Q: The target is a bacterial ABM domain-containing protein: MAVKIIIVRRVPREKEEDLRPLLLKMRALANTCPGYISGETLINYDDPEERLVISSWRALENWQDWVEDPRRRELQSQVDALLGSETLYSIYYNG

The starting binder is a nanobody, numbered sequentially along its chain: EVQLVESGGGLVKPGGSLRLSCAASGRTDSLATMAWFRQAPGKEREFVSAISSGGSTYYADSVKGRFTISRDNAKNSLYLQMNSLRAEDTAVYYCAAIFVNLRHFPDEYFRYWGQGTLVTVSS

Predicted starting complex, target first:
Amino acid sequence: MAVKIIIVRRVPREKEEDLRPLLLKMRALANTCPGYISGETLINYDDPEERLVISSWRALENWQDWVEDPRRRELQSQVDALLGSETLYSIYYNG
Amino acid sequence: EVQLVESGGGLVKPGGSLRLSCAASGRTDSLATMAWFRQAPGKEREFVSAISSGGSTYYADSVKGRFTISRDNAKNSLYLQMNSLRAEDTAVYYCAAIFVNLRHFPDEYFRYWGQGTLVTVSS
Repeated sequence: MAVKIIIVRRVPREKEEDLRPLLLKMRALANTCPGYISGETLINYDDPEERLVISSWRALENWQDWVEDPRRRELQSQVDALLGSETLYSIYYNG
Repeated sequence: EVQLVESGGGLVKPGGSLRLSCAASGRTDSLATMAWFRQAPGKEREFVSAISSGGSTYYADSVKGRFTISRDNAKNSLYLQMNSLRAEDTAVYYCAAIFVNLRHFPDEYFRYWGQGTLVTVSS
């Protein structure tokens, strides 16, 4: 069953340029992984420091394998160090 | 691989207290969300409490104010302090973990599980 992963980050304006290449690398890596469908980045209209990513996968297990990928973990560690705040994940499926 | 082992369960009278522990081993450096779940006989497993890698805590309404979750990253351990125990808290308690910080805690999101520790609250 396909899933959509809602990923929320708080991105201070001064950190946006340093963050961009890390997230681009992360999406490029995910795109090489089994079951990856697509990714879309959204900015909250009323709160531009809130970033939402919709990451789509063919199955929950595909995303769970990606979560444990050492390359993803390394990039996410760099994102966390840069932002100083937590990335939050929610898993959805079509209703 | 991550292994989780619970301990600290037992028999306690209503109004009593217990402290559960969960020891993590293996690739523990990437653990983000750690959580407690419980399952009473004949019931579905339900969320009890969670703690993020940054220390944010979450509680089911039924335990809020009575239970306190904590973690010790140096010891790779998760704890649940259970106070004011009630008969309805009787269950097998499970430790669970995943490598991302979750906003919601359905049990199917968690990849790593302990074998459980039994808590019985009875007169």

A: All structures and binding effects discussed here are computed, not measured.

Q: What does Y109F do in the binder's CDR3?

A: Predicted binding is stronger, and this mutant becomes the baseline. Removing the hydroxyl costs a hydrogen bond to the backbone of target Ile91, but the ring still rests against that residue, and a backbone hydrogen bond to target Gln64 appears. A nonpolar ring may suit this spot better. Elsewhere, binder Asp29 gains a salt bridge to target Arg73, and binder Asn101 a hydrogen bond to target Glu86.

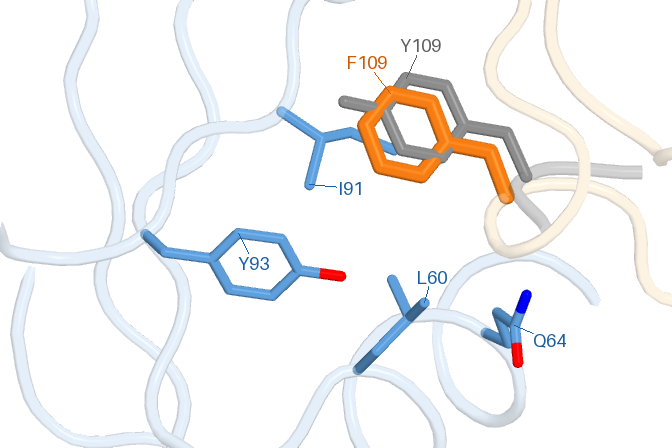
Y109F, with the old side chain gray, the new one orange, and target Leu60, Gln64, Ile91 and Tyr93 blue. The close-ups each come from a single predicted structure, whose polar contacts are dashed; the description keeps to bonds found in a majority of the models.

Q: What about R103L, also in CDR3?

A: Predicted affinity is essentially unchanged, so the baseline stays. Leucine, like arginine, lies against target Leu88 and makes a backbone-to-backbone hydrogen bond with target Tyr89. Neither contact needs a positive charge.

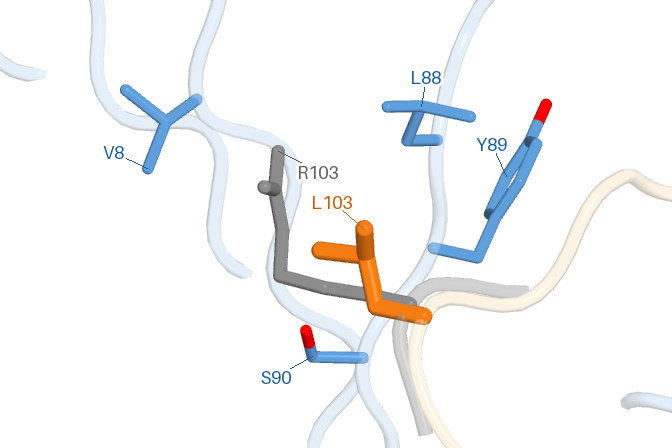
R103L beside target Leu88, Tyr89 and Ser90.

Q: And R27I in CDR1 together with R103F?

A: Computed binding goes down, and both edits are dropped. Binder Arg27 grazes target Glu68 and Pro70, whereas isoleucine finds no lasting partner. Binder Phe103 keeps the backbone bond but shifts its side-chain contact from target Leu88 to Ser90. Either edit could be responsible.

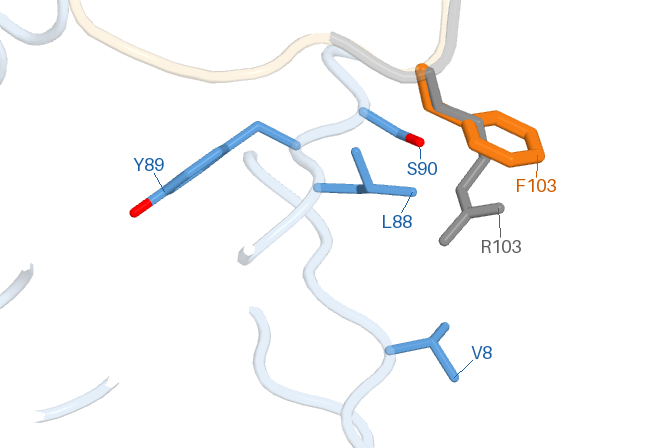
R103F beside target Leu88, Tyr89 and Ser90.

Q: How does S53K in CDR2 fare with V100I in CDR3?

A: The modelled interface deteriorates sharply, so neither is kept. Binder position 53 only skims target Glu86 either way, and Ile100 meets the same target residues as valine: Trp63, Val67 and Tyr89. The extra carbon might crowd that hydrophobic patch, but the contacts do not explain the loss or single out an edit.

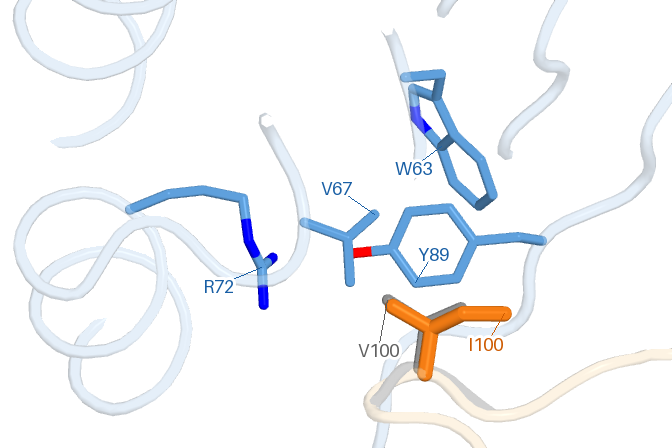
V100I with target Trp63, Val67, Arg72 and Tyr89.

Q: What happens with V100E alone?

A: Predicted affinity falls steeply, and valine stays. Glutamate occupies the same patch and adds a salt bridge to target Arg72. That pairing probably cannot repay the cost of stripping water from a charged group among nonpolar side chains.

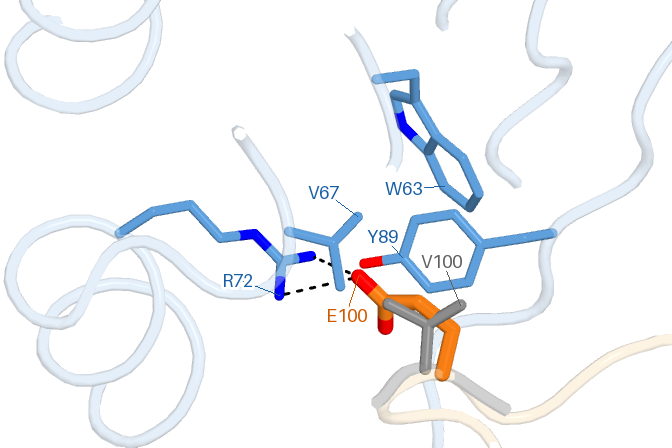
V100E with target Trp63, Val67, Arg72 and Tyr89.

Q: What does E108L do in CDR3?

A: It is predicted to be damaging and is set aside. Binder Glu108 has only faint contact with target Leu60, Gln64 and Tyr93. Leucine loses touch with Tyr93 and gains no firm hold on the others, so it may leave nonpolar surface exposed at the interface's edge.

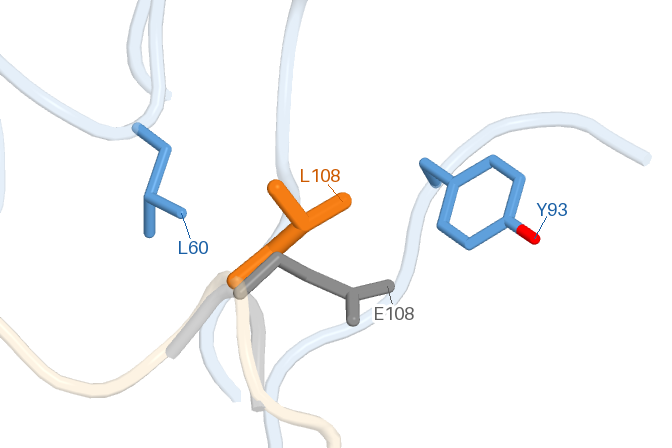
E108L near target Leu60 and Tyr93.

Q: And S52E in CDR2 with E108Q?

A: Predicted binding is much weaker, and the baseline stands. Binder Ser52 hydrogen-bonds to target Glu86; glutamate loses that bond and may be repelled by the like charge. Binder Gln108 remains peripheral, brushing target Leu60 and Gln64. The lost bond is a plausible cause, though the edits are not separated.

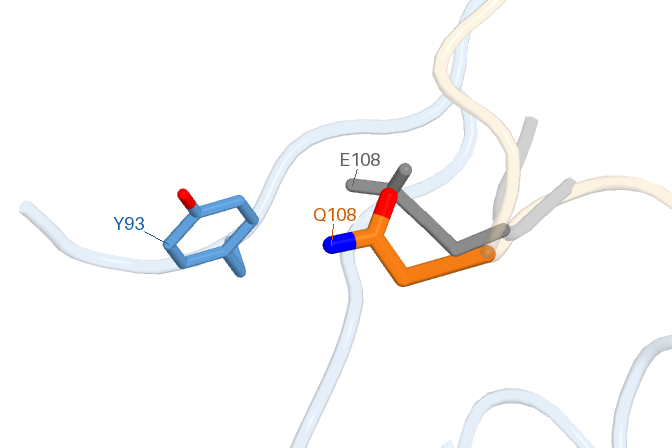
E108Q near target Tyr93.

Q: What if R103L is paired with its neighbour H104N?

A: The modelled interface improves, and both edits enter the baseline. Binder Leu103 preserves arginine's contacts. While His104 only grazes target Ser90 and Tyr92, Asn104 hydrogen-bonds to the backbone of target Ile91. Since R103L alone is neutral, H104N appears to supply the gain, at least alongside leucine, perhaps because its compact amide fits against the target's strand. Binder Glu108 and Phe109 also settle against target Leu60, although binder Asp29 loses its salt bridge.

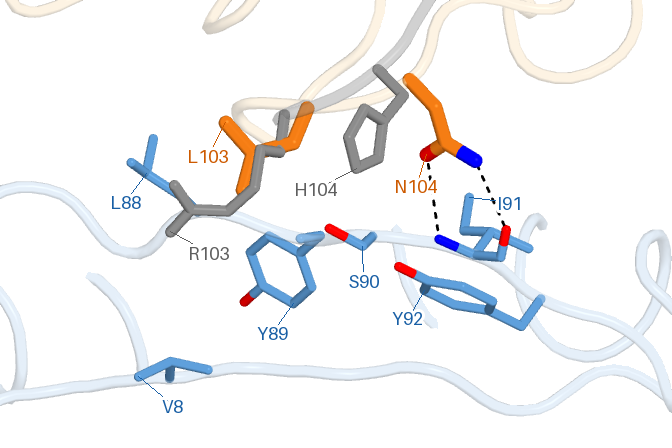
R103L and H104N alongside target Leu88, Tyr89, Ser90, Ile91 and Tyr92.

Q: How about S52T with F109N?

A: Computed binding goes down a long way, so the pair is discarded. Binder Thr52 fails to keep serine's hydrogen bond to target Glu86, despite having a hydroxyl. Binder Asn109 still touches target Ile91 but loses phenylalanine's contacts with Leu60 and Gln64. Both the polar and the hydrophobic losses could contribute.

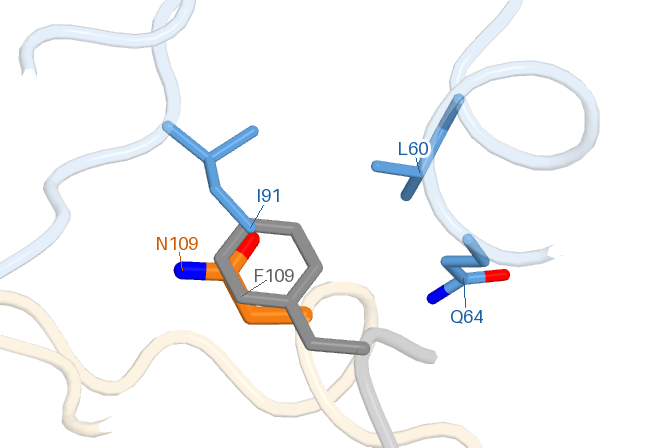
F109N with target Leu60, Gln64 and Ile91.

Q: What comes of L102M in CDR3?

A: Predicted affinity falls, and leucine is retained. Binder Leu102 lightly touches target Trp63, Tyr89 and Ile91, while methionine brushes only Tyr89. The more flexible chain may fit less well, though such faint contacts offer little explanation.

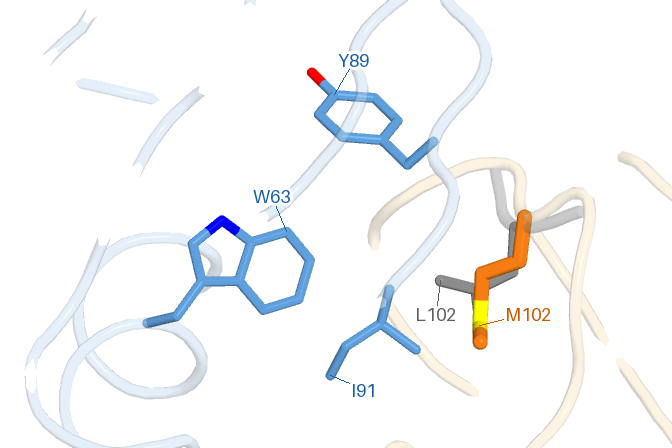
L102M near target Trp63, Tyr89 and Ile91.

Q: And S30K in CDR1?

A: Computed binding holds about level, and the edit is not adopted. Binder Ser30 hydrogen-bonds to target Arg73. Lysine instead lies along target Arg73 and Ser77 and forms a salt bridge with Glu74. The exchange seems to be an even one; salt bridges exposed to water often add little.

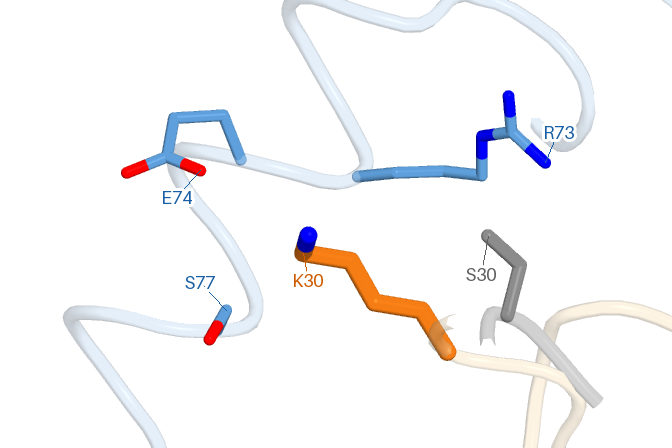
S30K with target Arg73, Glu74 and Ser77.

Q: What do F99E and F110G do together in CDR3?

A: They are predicted to be severely damaging and are not kept. In the baseline, binder Phe99 rests against target Glu68 and Arg73, and binder Phe110 grazes target Gln64. The mutant cannot be placed reliably on the target, so its contacts are unknown. An acid near Glu68 could be repelled, and replacing a ring with glycine could loosen the loop.

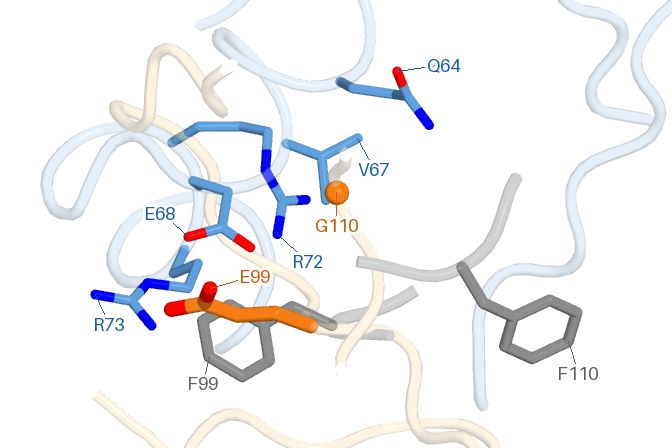
F99E and F110G, overlaid on the earlier design's pose, with target Gln64, Val67, Glu68, Arg72 and Arg73.

Q: What about F99V with L102F?

A: Predicted binding is far weaker, leaving the baseline as it is. Binder Val99 touches target Val67 and Glu68 but no longer reaches Arg73. Binder Phe102 engages target Trp63, Tyr89 and Ile91 more fully than leucine, yet binder Asn104 loses its bond to the Ile91 backbone. Redistributing bulk may displace the loop, with either edit potentially at fault.

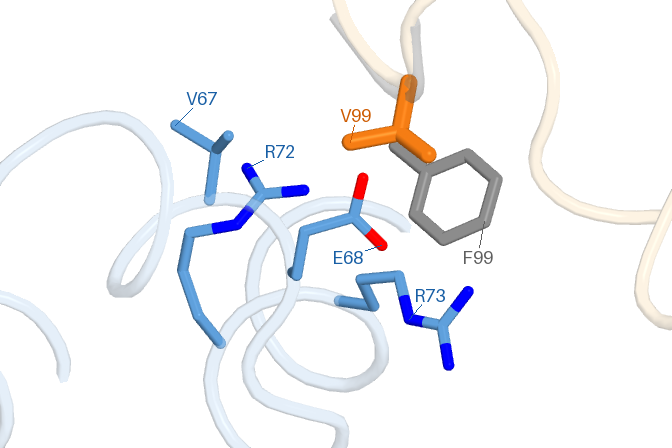
F99V with target Val67, Glu68, Arg72 and Arg73.

Q: How does A32G in CDR1 fare with P106S in CDR3?

A: Predicted affinity rises greatly, making this mutant the baseline. Neither position has a lasting target contact before or after, so the effect appears indirect. Elsewhere, binder Ile98 now meets target Trp63, binder Ser56 hydrogen-bonds to target Glu86, and binder Asp29 gains a backbone hydrogen bond to target Arg73. Binder Ser30 lets go of Arg73, and binder Glu108 of target Leu60. Adding glycine and removing proline both free the backbone, which may let the loops settle differently, but neither edit can be credited alone.

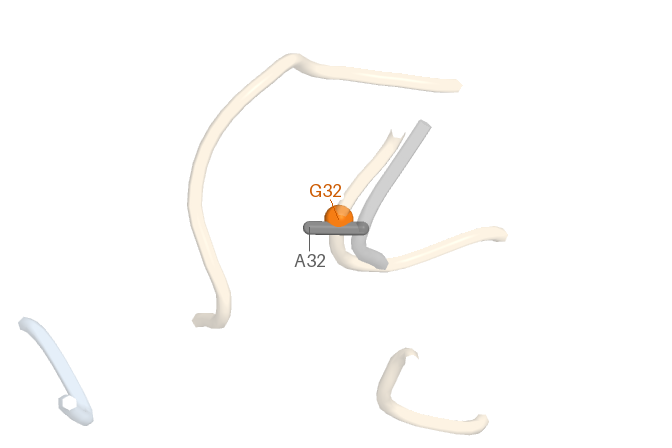
A32G, with no target residue near enough to be drawn.

Q: And D29E in CDR1 with N104D?

A: The modelled interface deteriorates, so both are dropped. Binder Glu29 loses the backbone hydrogen bond to target Arg73. Binder Asp104 gives up asparagine's close contact with target Ser90 and its bond to the Ile91 backbone. Aspartate lacks the amide's hydrogen-bond donor, which may matter, although D29E could also be responsible.

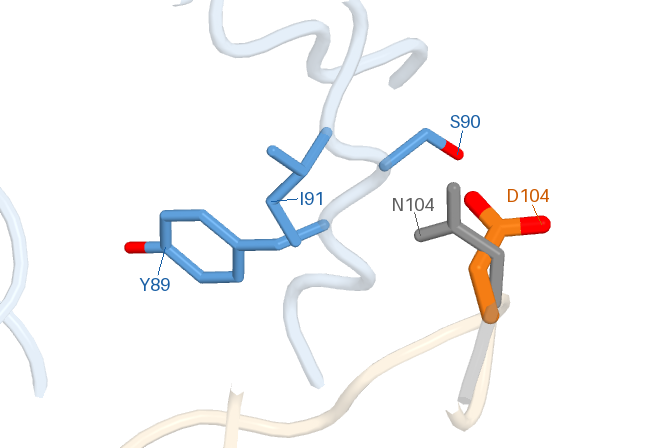
N104D beside target Tyr89, Ser90 and Ile91.

Q: What does V100A do?

A: It is predicted to be tolerated, with no clear gain, so valine stays. Alanine still contacts target Trp63, Val67 and Tyr89, and binder Arg111 gains a salt bridge to target Glu68. Taken with the earlier mutants, this suggests the patch accepts a smaller nonpolar side chain more readily than an acid or, less certainly, a larger one.

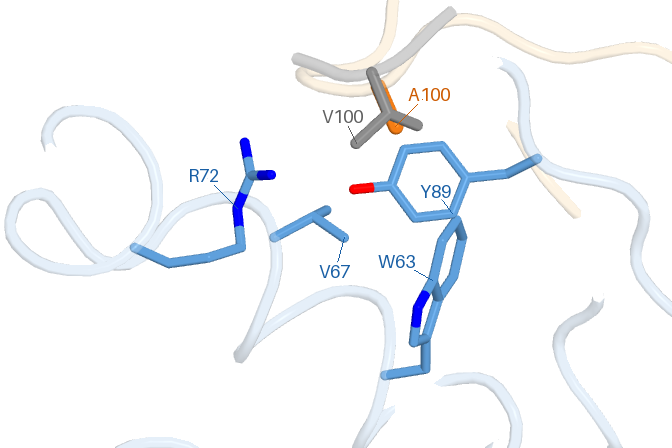
V100A with target Trp63, Val67, Arg72 and Tyr89.

Q: How about R27W with E108N?

A: Predicted binding is about the same, and neither is carried forward. Binder Trp27 replaces arginine's like-charge encounter with target Arg73 by a backbone hydrogen bond. Binder Asn108 keeps glutamate's backbone hydrogen bond to target Gln64. The repulsion may be minor, or the edits may offset each other.

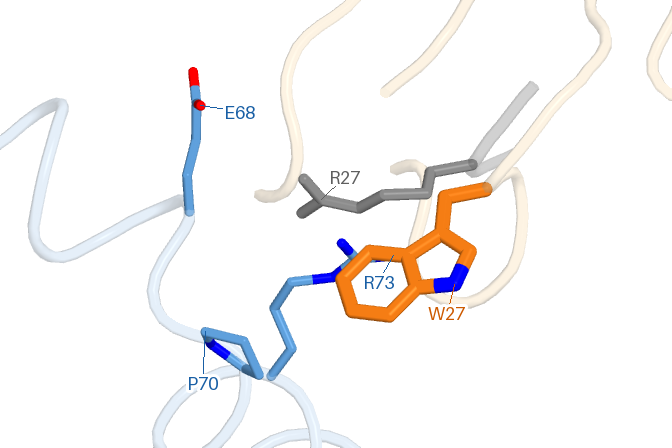
R27W near target Glu68, Pro70 and Arg73.

Q: Which design comes out best overall?

A: The one carrying A32G, R103L, H104N, P106S and Y109F. Its predicted binding is much stronger than the starting binder's, and its interface is modelled with confidence. Its sequence is: EVQLVESGGGLVKPGGSLRLSCAASGRTDSLGTMAWFRQAPGKEREFVSAISSGGSTYYADSVKGRFTISRDNAKNSLYLQMNSLRAEDTAVYYCAAIFVNLLNFSDEFFRYWGQGTLVTVSS

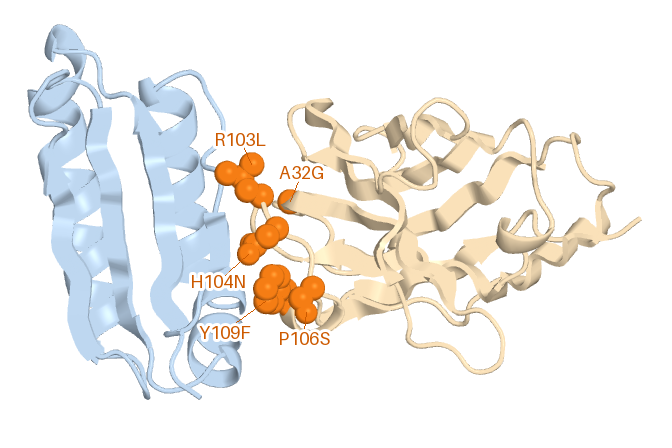
The whole final complex, with the target pale blue, the binder pale orange, and side chains that differ from the start as orange spheres.

Q: What does this target want from a binder?

A: The predictions favor a CDR3 that pairs with the target's strand and covers the nonpolar surface beside it. Binder Asn101 and Leu103 bond backbone to backbone with target Tyr89, with arginine also serving at 103, while the amide residue Asn104 reaches the backbone of target Ile91. Hydrophobic contact comes from binder Phe109 against target Leu60 and Ile91, binder Ile98 against target Trp63, and valine or alanine at binder position 100. Binder Phe99 spans target Glu68 and Arg73.

Around this core, the favored design offers polar partners to the target's acids: binder Ser52 and Ser56 for Glu86, Arg111 for Asp65, and Tyr112 for Glu68. Binder Gly32 and Ser106 are favored as a pair, apparently through loop shape.

The predictions argue against an acid at binder position 100, methionine at 102 and leucine at 108. Less certainly, because the evidence comes from paired edits, they discourage replacing binder Ser52, Phe99 or Asn104, enlarging Val100, or removing the ring at 109.